Side-chain substitutions in a minibinder against rhamnulose-1-phosphate aldolase

The target is rhamnulose-1-phosphate aldolase.

Target sequence: MQNIIELDEKGENYRILWGLVNGGRPTSELPSHLMNHEVKKGVTNVYHAHTTNVIALTFVLPLEDKVFTRELWEMATECPVVFPSGIGVVGWMVPGGREIAVATSALMKEYDVAIWAHHGMFCSGEDFDLTFGLMHTVEKSAEILVKMLSMRPDKRQTISPQNFRDLAKDFKVTLPEKFLYGK

Starting binder sequence: GILLVRLYLPDGDSEVTLTVFRDPRDPERDIVIVEADSLEEMEKAHRVLKDAQRAGRFRFEDGELEILPQ

All structures and changes in binding described here are computed predictions, not laboratory measurements.

Trial 1. H46N replaces a histidine in the binder's helix that hydrogen-bonds to target Tyr47 and Asp129 and lies against Phe128, Asp129 and Phe132. Predicted affinity rises sharply, and the variant becomes the running best. Asn46 keeps the hydrogen bond to target Tyr47, leaves Asp129 and nestles among Tyr47, Phe128 and Phe132. The binder shifts, bringing its Leu39 onto target Phe132 and its Met42 onto target His48. A compact amide probably lets the helix settle against this aromatic patch while still satisfying the tyrosine.

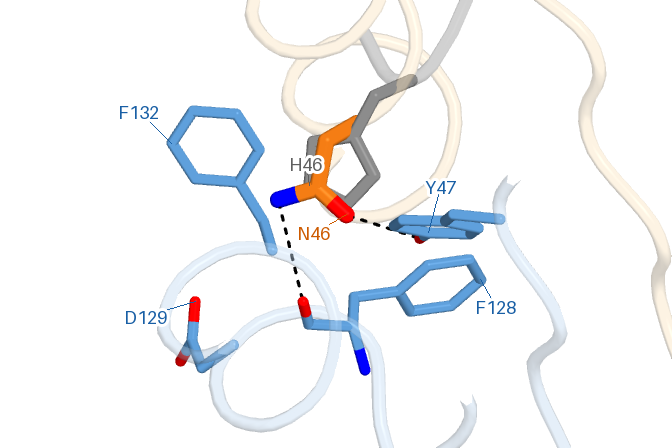
H46N, with the old side chain in gray, the new one in orange, and target Tyr47, Phe128, Asp129 and Phe132 in blue. Only one of the repeated predictions is pictured each time, with dashes for its possible hydrogen bonds; the discussion ignores those that don't recur across predictions.

Trial 2. One helical turn along, K50R changes a lysine that touches target Phe128 and forms a salt bridge with Asp129. Predicted affinity holds steady, and the running best keeps lysine. Arginine preserves both interactions, as expected of another long, positive side chain. An added salt bridge from binder Arg54 to target Asp129 brings no evident benefit.

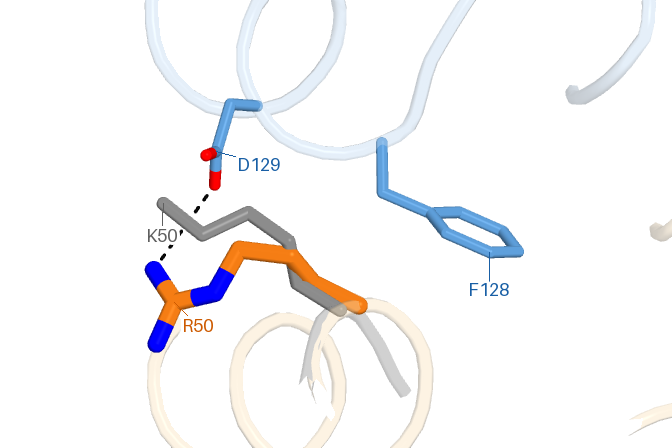
K50R beside target Phe128 and Asp129.

Trial 3. V5A shortens a side chain in the binder's first strand that rests on target Trp18. The variant performs about as well in silico as the running best and is not carried forward. Alanine still reaches Trp18, which suggests that valine's two methyl groups contribute little in this pose.

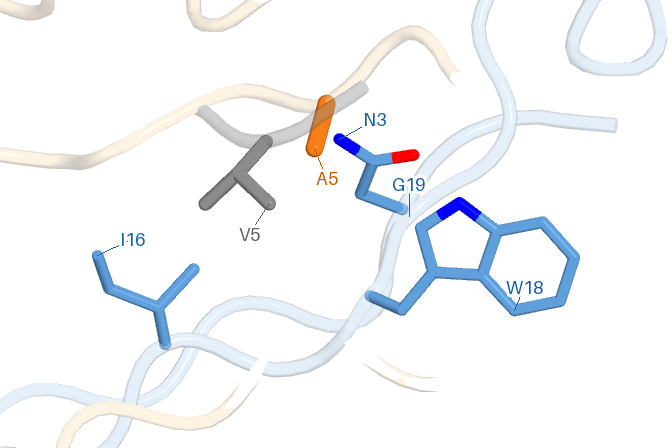
V5A with target Asn3, Ile16, Trp18 and Gly19.

Trial 4. Y8I replaces a first-strand tyrosine that only grazes target Ile5 and Tyr14. There is little change in predicted affinity, so the running best stands. Isoleucine makes no consistent contact with the target, and the tyrosine apparently has little interaction to lose.

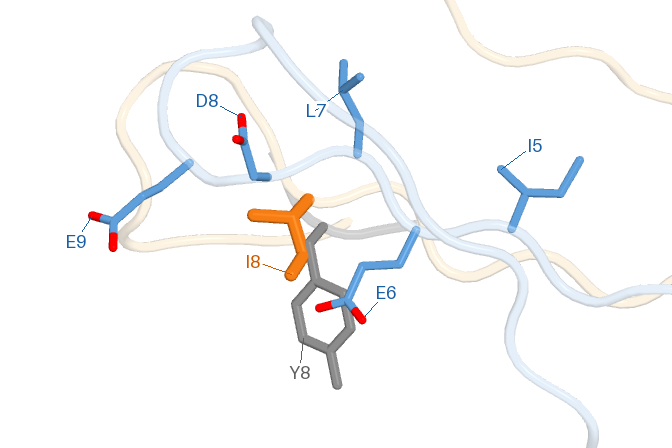
Y8I with the target stretch from Ile5 to Glu9.

Trial 5. I31L alters a residue in the binder's third strand that sits against target Val39 and Thr44. The variant underperforms in silico and is set aside. Leucine meets target Met35 instead, the binder moves, and its Met42 loses contact with target His48. The two side chains are isomers, so shape is the likely cause: isoleucine branches close to the backbone, which favors a strand and may fit better beside target Thr44.

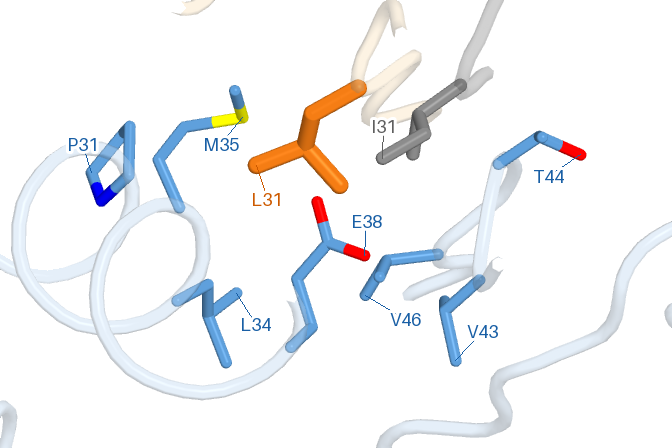
I31L among target Leu34, Met35, Glu38 and Thr44.

Trial 6. Y8P puts proline in place of the tyrosine that brushes target Ile5 and Tyr14. Predicted affinity stays about level, and tyrosine is retained. Proline finds no lasting partner on the target, and the pose adjusts, with binder Leu4 meeting target Pro26. Since proline usually disrupts strands, its tolerance suggests that the interface depends little on this position.

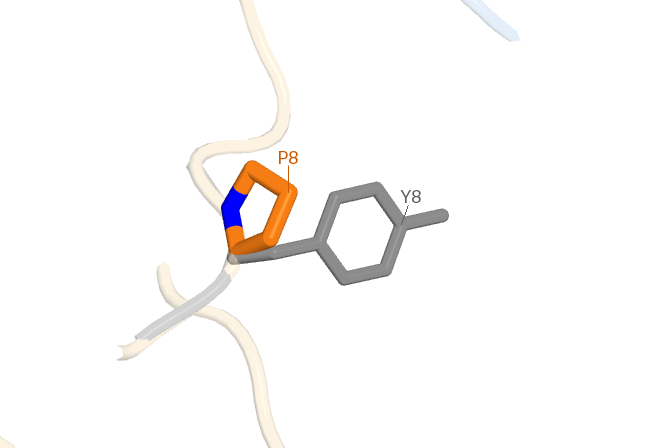
Y8P, with the old binder laid onto the new pose and no target residue near enough to draw.

Trial 7. V34Y enlarges a third-strand valine whose backbone hydrogen-bonds to target Val46 and His48 and whose side chain meets Tyr47. Predicted affinity falls steeply, and valine stays. Tyrosine keeps these contacts, but the binder is displaced: its Ile2 loses target Pro26 and Met35, and its Thr19 loses target Pro31. The space beside the paired strands is probably too tight to admit a ring without disturbing the fit elsewhere.

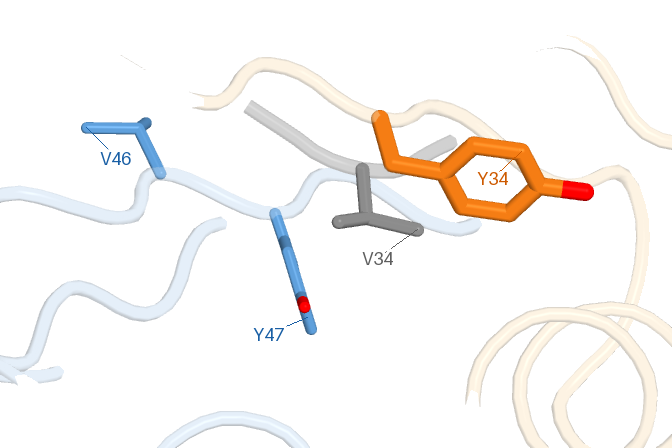
V34Y next to target Val46 and Tyr47.

Trial 8. N46F exchanges the asparagine that hydrogen-bonds to target Tyr47 and touches Phe128 and Phe132. In silico, the variant underperforms the running best by a wide margin and is dropped. Phenylalanine contacts target Phe128, Asp129 and Phe132 but cannot make the hydrogen bond. The pose changes, and binder Ile2 and Thr19 lose the same contacts as in the previous trial. Despite its aromatic surroundings, this site seems to prefer a small polar group.

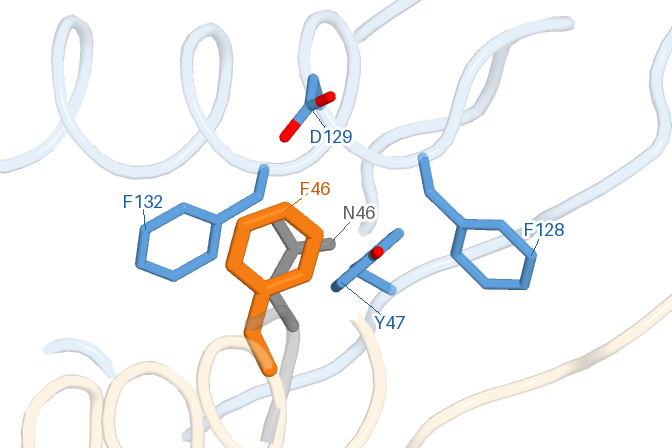
N46F among target Tyr47, Phe128, Asp129 and Phe132.

Trial 9. L4Q replaces a first-strand leucine that has only glancing contact with target Asn3, Trp18 and Pro26. Predicted affinity rises, and L4Q joins H46N in the running best. Gln4 lies against target Pro26, hydrogen-bonds to the backbone of Thr27 and pairs its own backbone with Gly24. Binder Arg6 also gains a backbone hydrogen bond with target Gly19. Unlike leucine, glutamine can bond to the exposed backbone of the target loop, which plausibly anchors the strand.

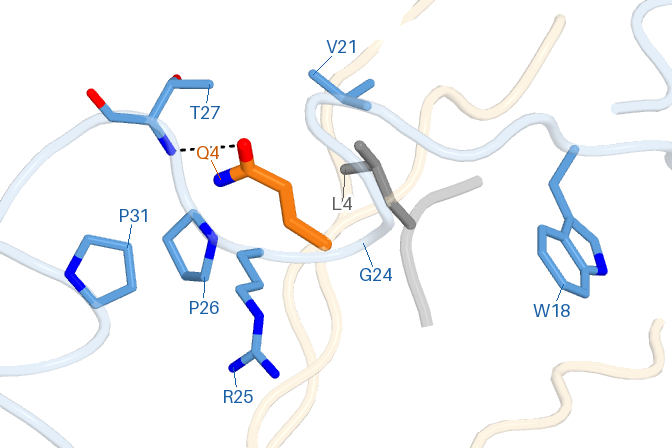
L4Q with target Trp18, Gly24, Pro26 and Thr27.

Trial 10. V5F places an aromatic ring where binder Val5 leans on target Trp18. Predicted affinity falls, leaving the running best as it is. Phenylalanine reaches both Trp18 and Leu20 of the target, but binder Gln4 loses its hydrogen bond to target Thr27. Given that alanine is tolerated here, the extra bulk may be nudging the strand and spoiling its neighbor's interaction.

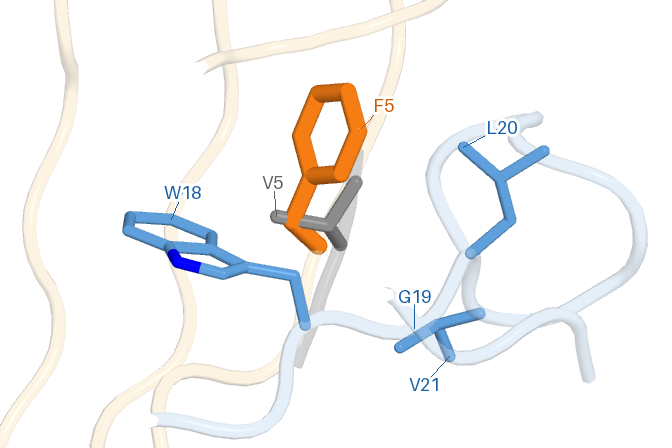
V5F alongside target Trp18, Gly19, Leu20 and Val21.

Trial 11. D37S removes the charge from a binder loop residue that skims target His50. The variant roughly matches the running best in silico and is not adopted. Serine touches the histidine just as lightly, so the negative charge appears unimportant at this edge of the interface.

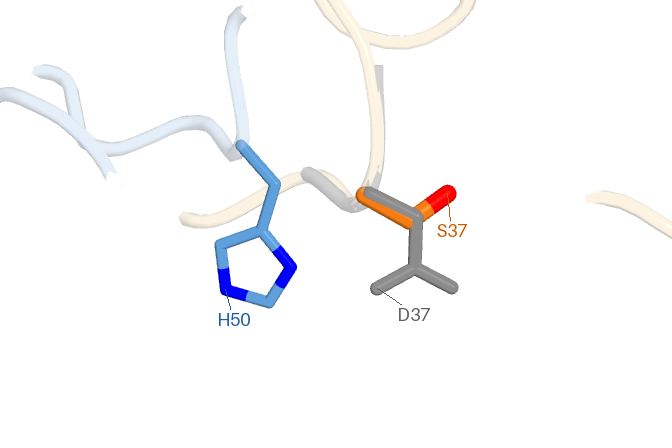
D37S near target His50.

Trial 12. L49V shortens a leucine in the binder's helix that contacts target Phe128. The result is a fall in predicted affinity, so leucine remains. Valine still touches Phe128, but binder Gln4 switches its backbone pairing from target Gly24 to Val21, and binder Ile67 loses target Ile16. The local contact does not explain the fall, though valine's shorter reach and lower helix propensity may alter how the binder packs.

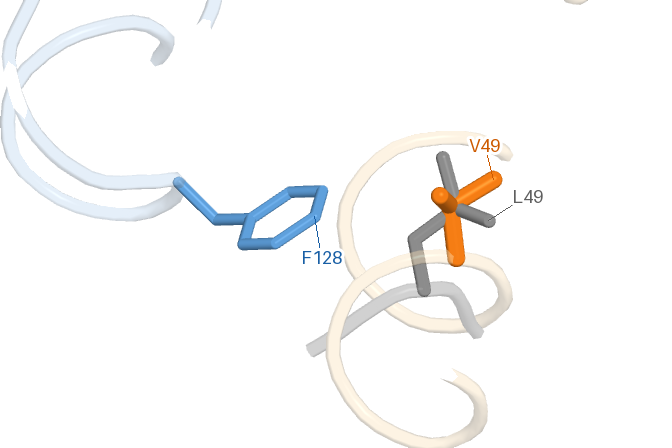
L49V beside target Phe128.

Trial 13. K50M puts an uncharged chain of similar length in place of the lysine that lies on target Phe128 and pairs with the charge of Asp129. Predicted affinity is essentially unchanged, and the running best keeps lysine. Methionine touches both target residues without a salt bridge. Together with the arginine result, this suggests that positive charge is optional here.

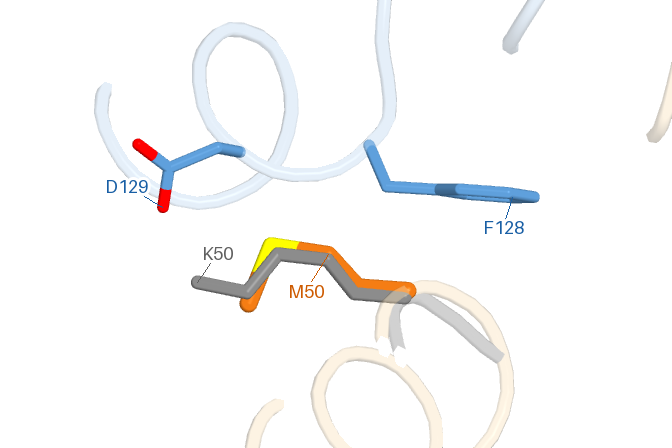
K50M with target Phe128 and Asp129.

Trial 14. V48T swaps a methyl group for a hydroxyl on a helix residue that meets target Tyr14 and Ile16. The two designs perform alike in silico, and valine is kept. Threonine retains Tyr14 and loses Ile16, while binder Asn46 gains a hydrogen bond to the backbone of target Phe128. These changes may offset each other, or each may be minor.

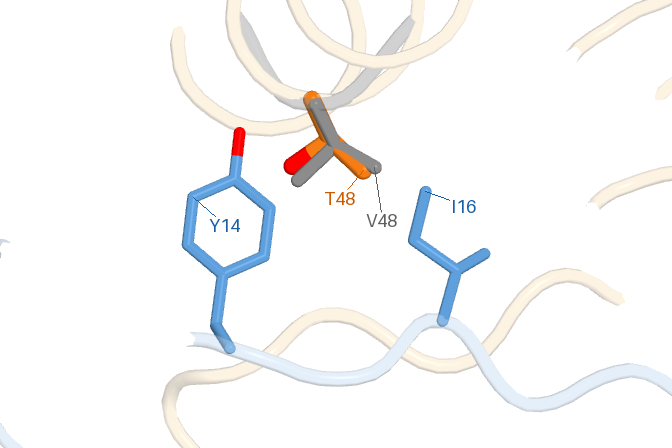
V48T next to target Tyr14 and Ile16.

Trial 15. L3V changes a first-strand leucine that rests against target Gly24. The variant outperforms the running best in silico and takes its place, carrying H46N and L4Q along. Valine itself only brushes target Leu20 and Gly24, but binder Gln4 adds a backbone hydrogen bond with target Val21, and binder Val5 meets target Gly19. The benefit is probably indirect, with valine's preference for an extended backbone helping to align its neighbors.

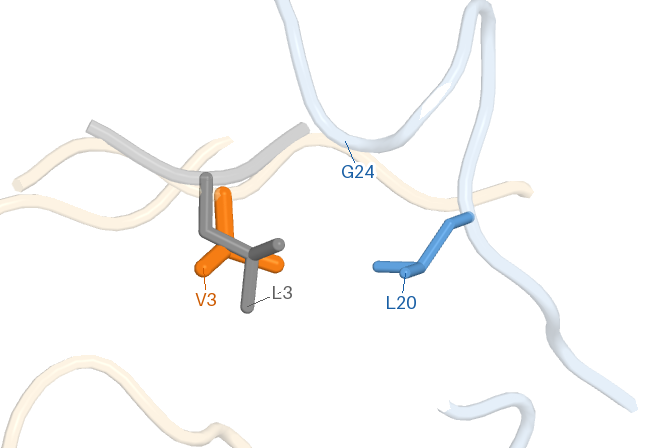
L3V near target Leu20 and Gly24.

Trial 16. N46W substitutes tryptophan for the asparagine that bonds to target Tyr47 beside Phe128 and Phe132. Predicted affinity falls, and asparagine stays. Tryptophan contacts both phenylalanines and hydrogen-bonds to target Asp129 in place of Tyr47, while binder Lys50 loses its salt bridge. Histidine, phenylalanine and tryptophan all trail asparagine, which points to crowding by a ring. Tryptophan's hydrogen bond may be why it costs less than phenylalanine, although the two are tested in different backgrounds.

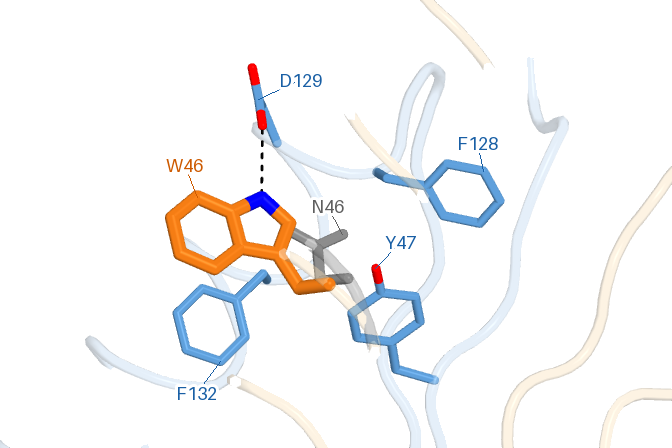
N46W with target Tyr47, Phe128, Asp129 and Phe132.

Trial 17. Q53E gives a negative charge to a helix position that touches target Phe128. Predicted affinity hardly moves, and the running best is unchanged. Glutamate has nearly the shape of glutamine and keeps the contact, which seems indifferent to the charge at the tip.

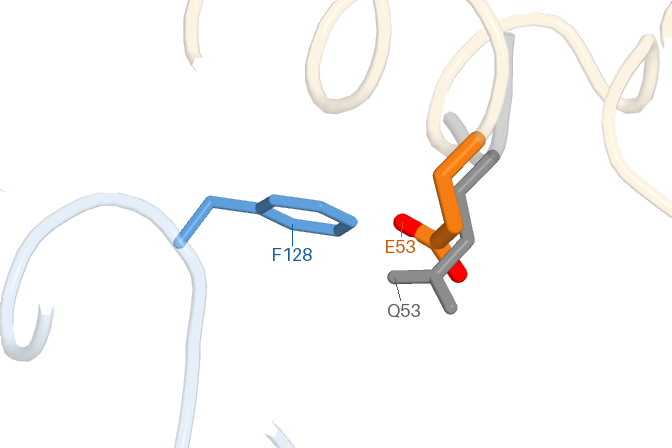
Q53E beside target Phe128.

Trial 18. Y8P is applied to a running best in which binder Tyr8 now lies against target Leu17 and shares a backbone hydrogen bond with it. The variant comes out about even in silico and is not kept. Proline, which has no amide hydrogen, loses that pairing and only grazes target Ile16. Binder Pro10 leaves target Tyr14 as binder Pro69 reaches it. This end of the strand appears able to rearrange at little cost.

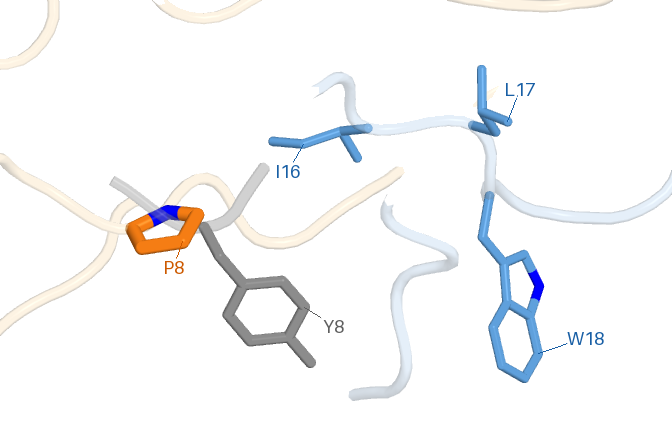
Y8P with target Ile16, Leu17 and Trp18.

The best design overall combines L3V, L4Q and H46N. It far outperforms the starting design in silico, and its interface is predicted with confidence.

Final binder sequence: GIVQVRLYLPDGDSEVTLTVFRDPRDPERDIVIVEADSLEEMEKANRVLKDAQRAGRFRFEDGELEILPQ

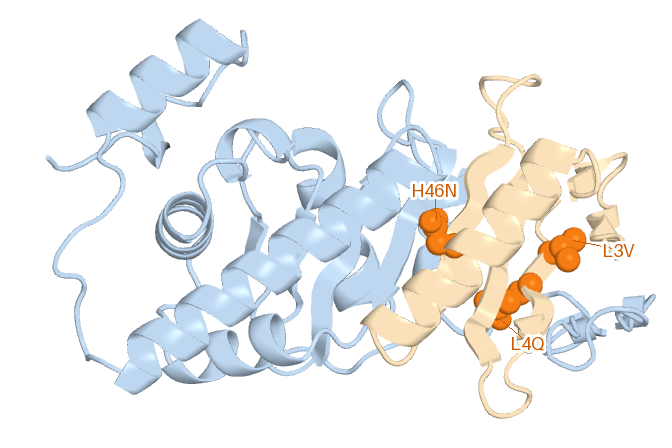
The final complex, with the target in pale blue, the binder in pale orange and the side chains changed by L3V, L4Q and H46N as orange spheres.

The predictions favor a binder that pairs with the target's backbone in two places. In the binder's third strand, Val32, Val34 and Ala36 hydrogen-bond to target Thr44, Val46 and His48. Beta-branched side chains suit this strand, with isoleucine preferred to leucine at position 31 and valine strongly preferred to tyrosine at 34. The binder's first strand follows the target from Leu17 to Thr27. It does best with valine at 3, a glutamine at 4 that can reach the target's loop backbone, and a small residue such as valine or alanine at 5.

The binder's helix covers the target's aromatic patch of Tyr47, Phe128 and Phe132. Binder Leu39, Met42 and Leu49 supply hydrophobic contact, though only Leu49 is tested here. The largest predicted gain comes from asparagine at 46, which is compact and hydrogen-bonds to target Tyr47. Binder positions 8, 37, 48, 50 and 53 tolerate the substitutions tried, including several changes of charge. The predictions argue against shortening Leu49 to valine and against aromatic rings at binder positions 5, 34 and 46, even though each faces an aromatic residue on the target.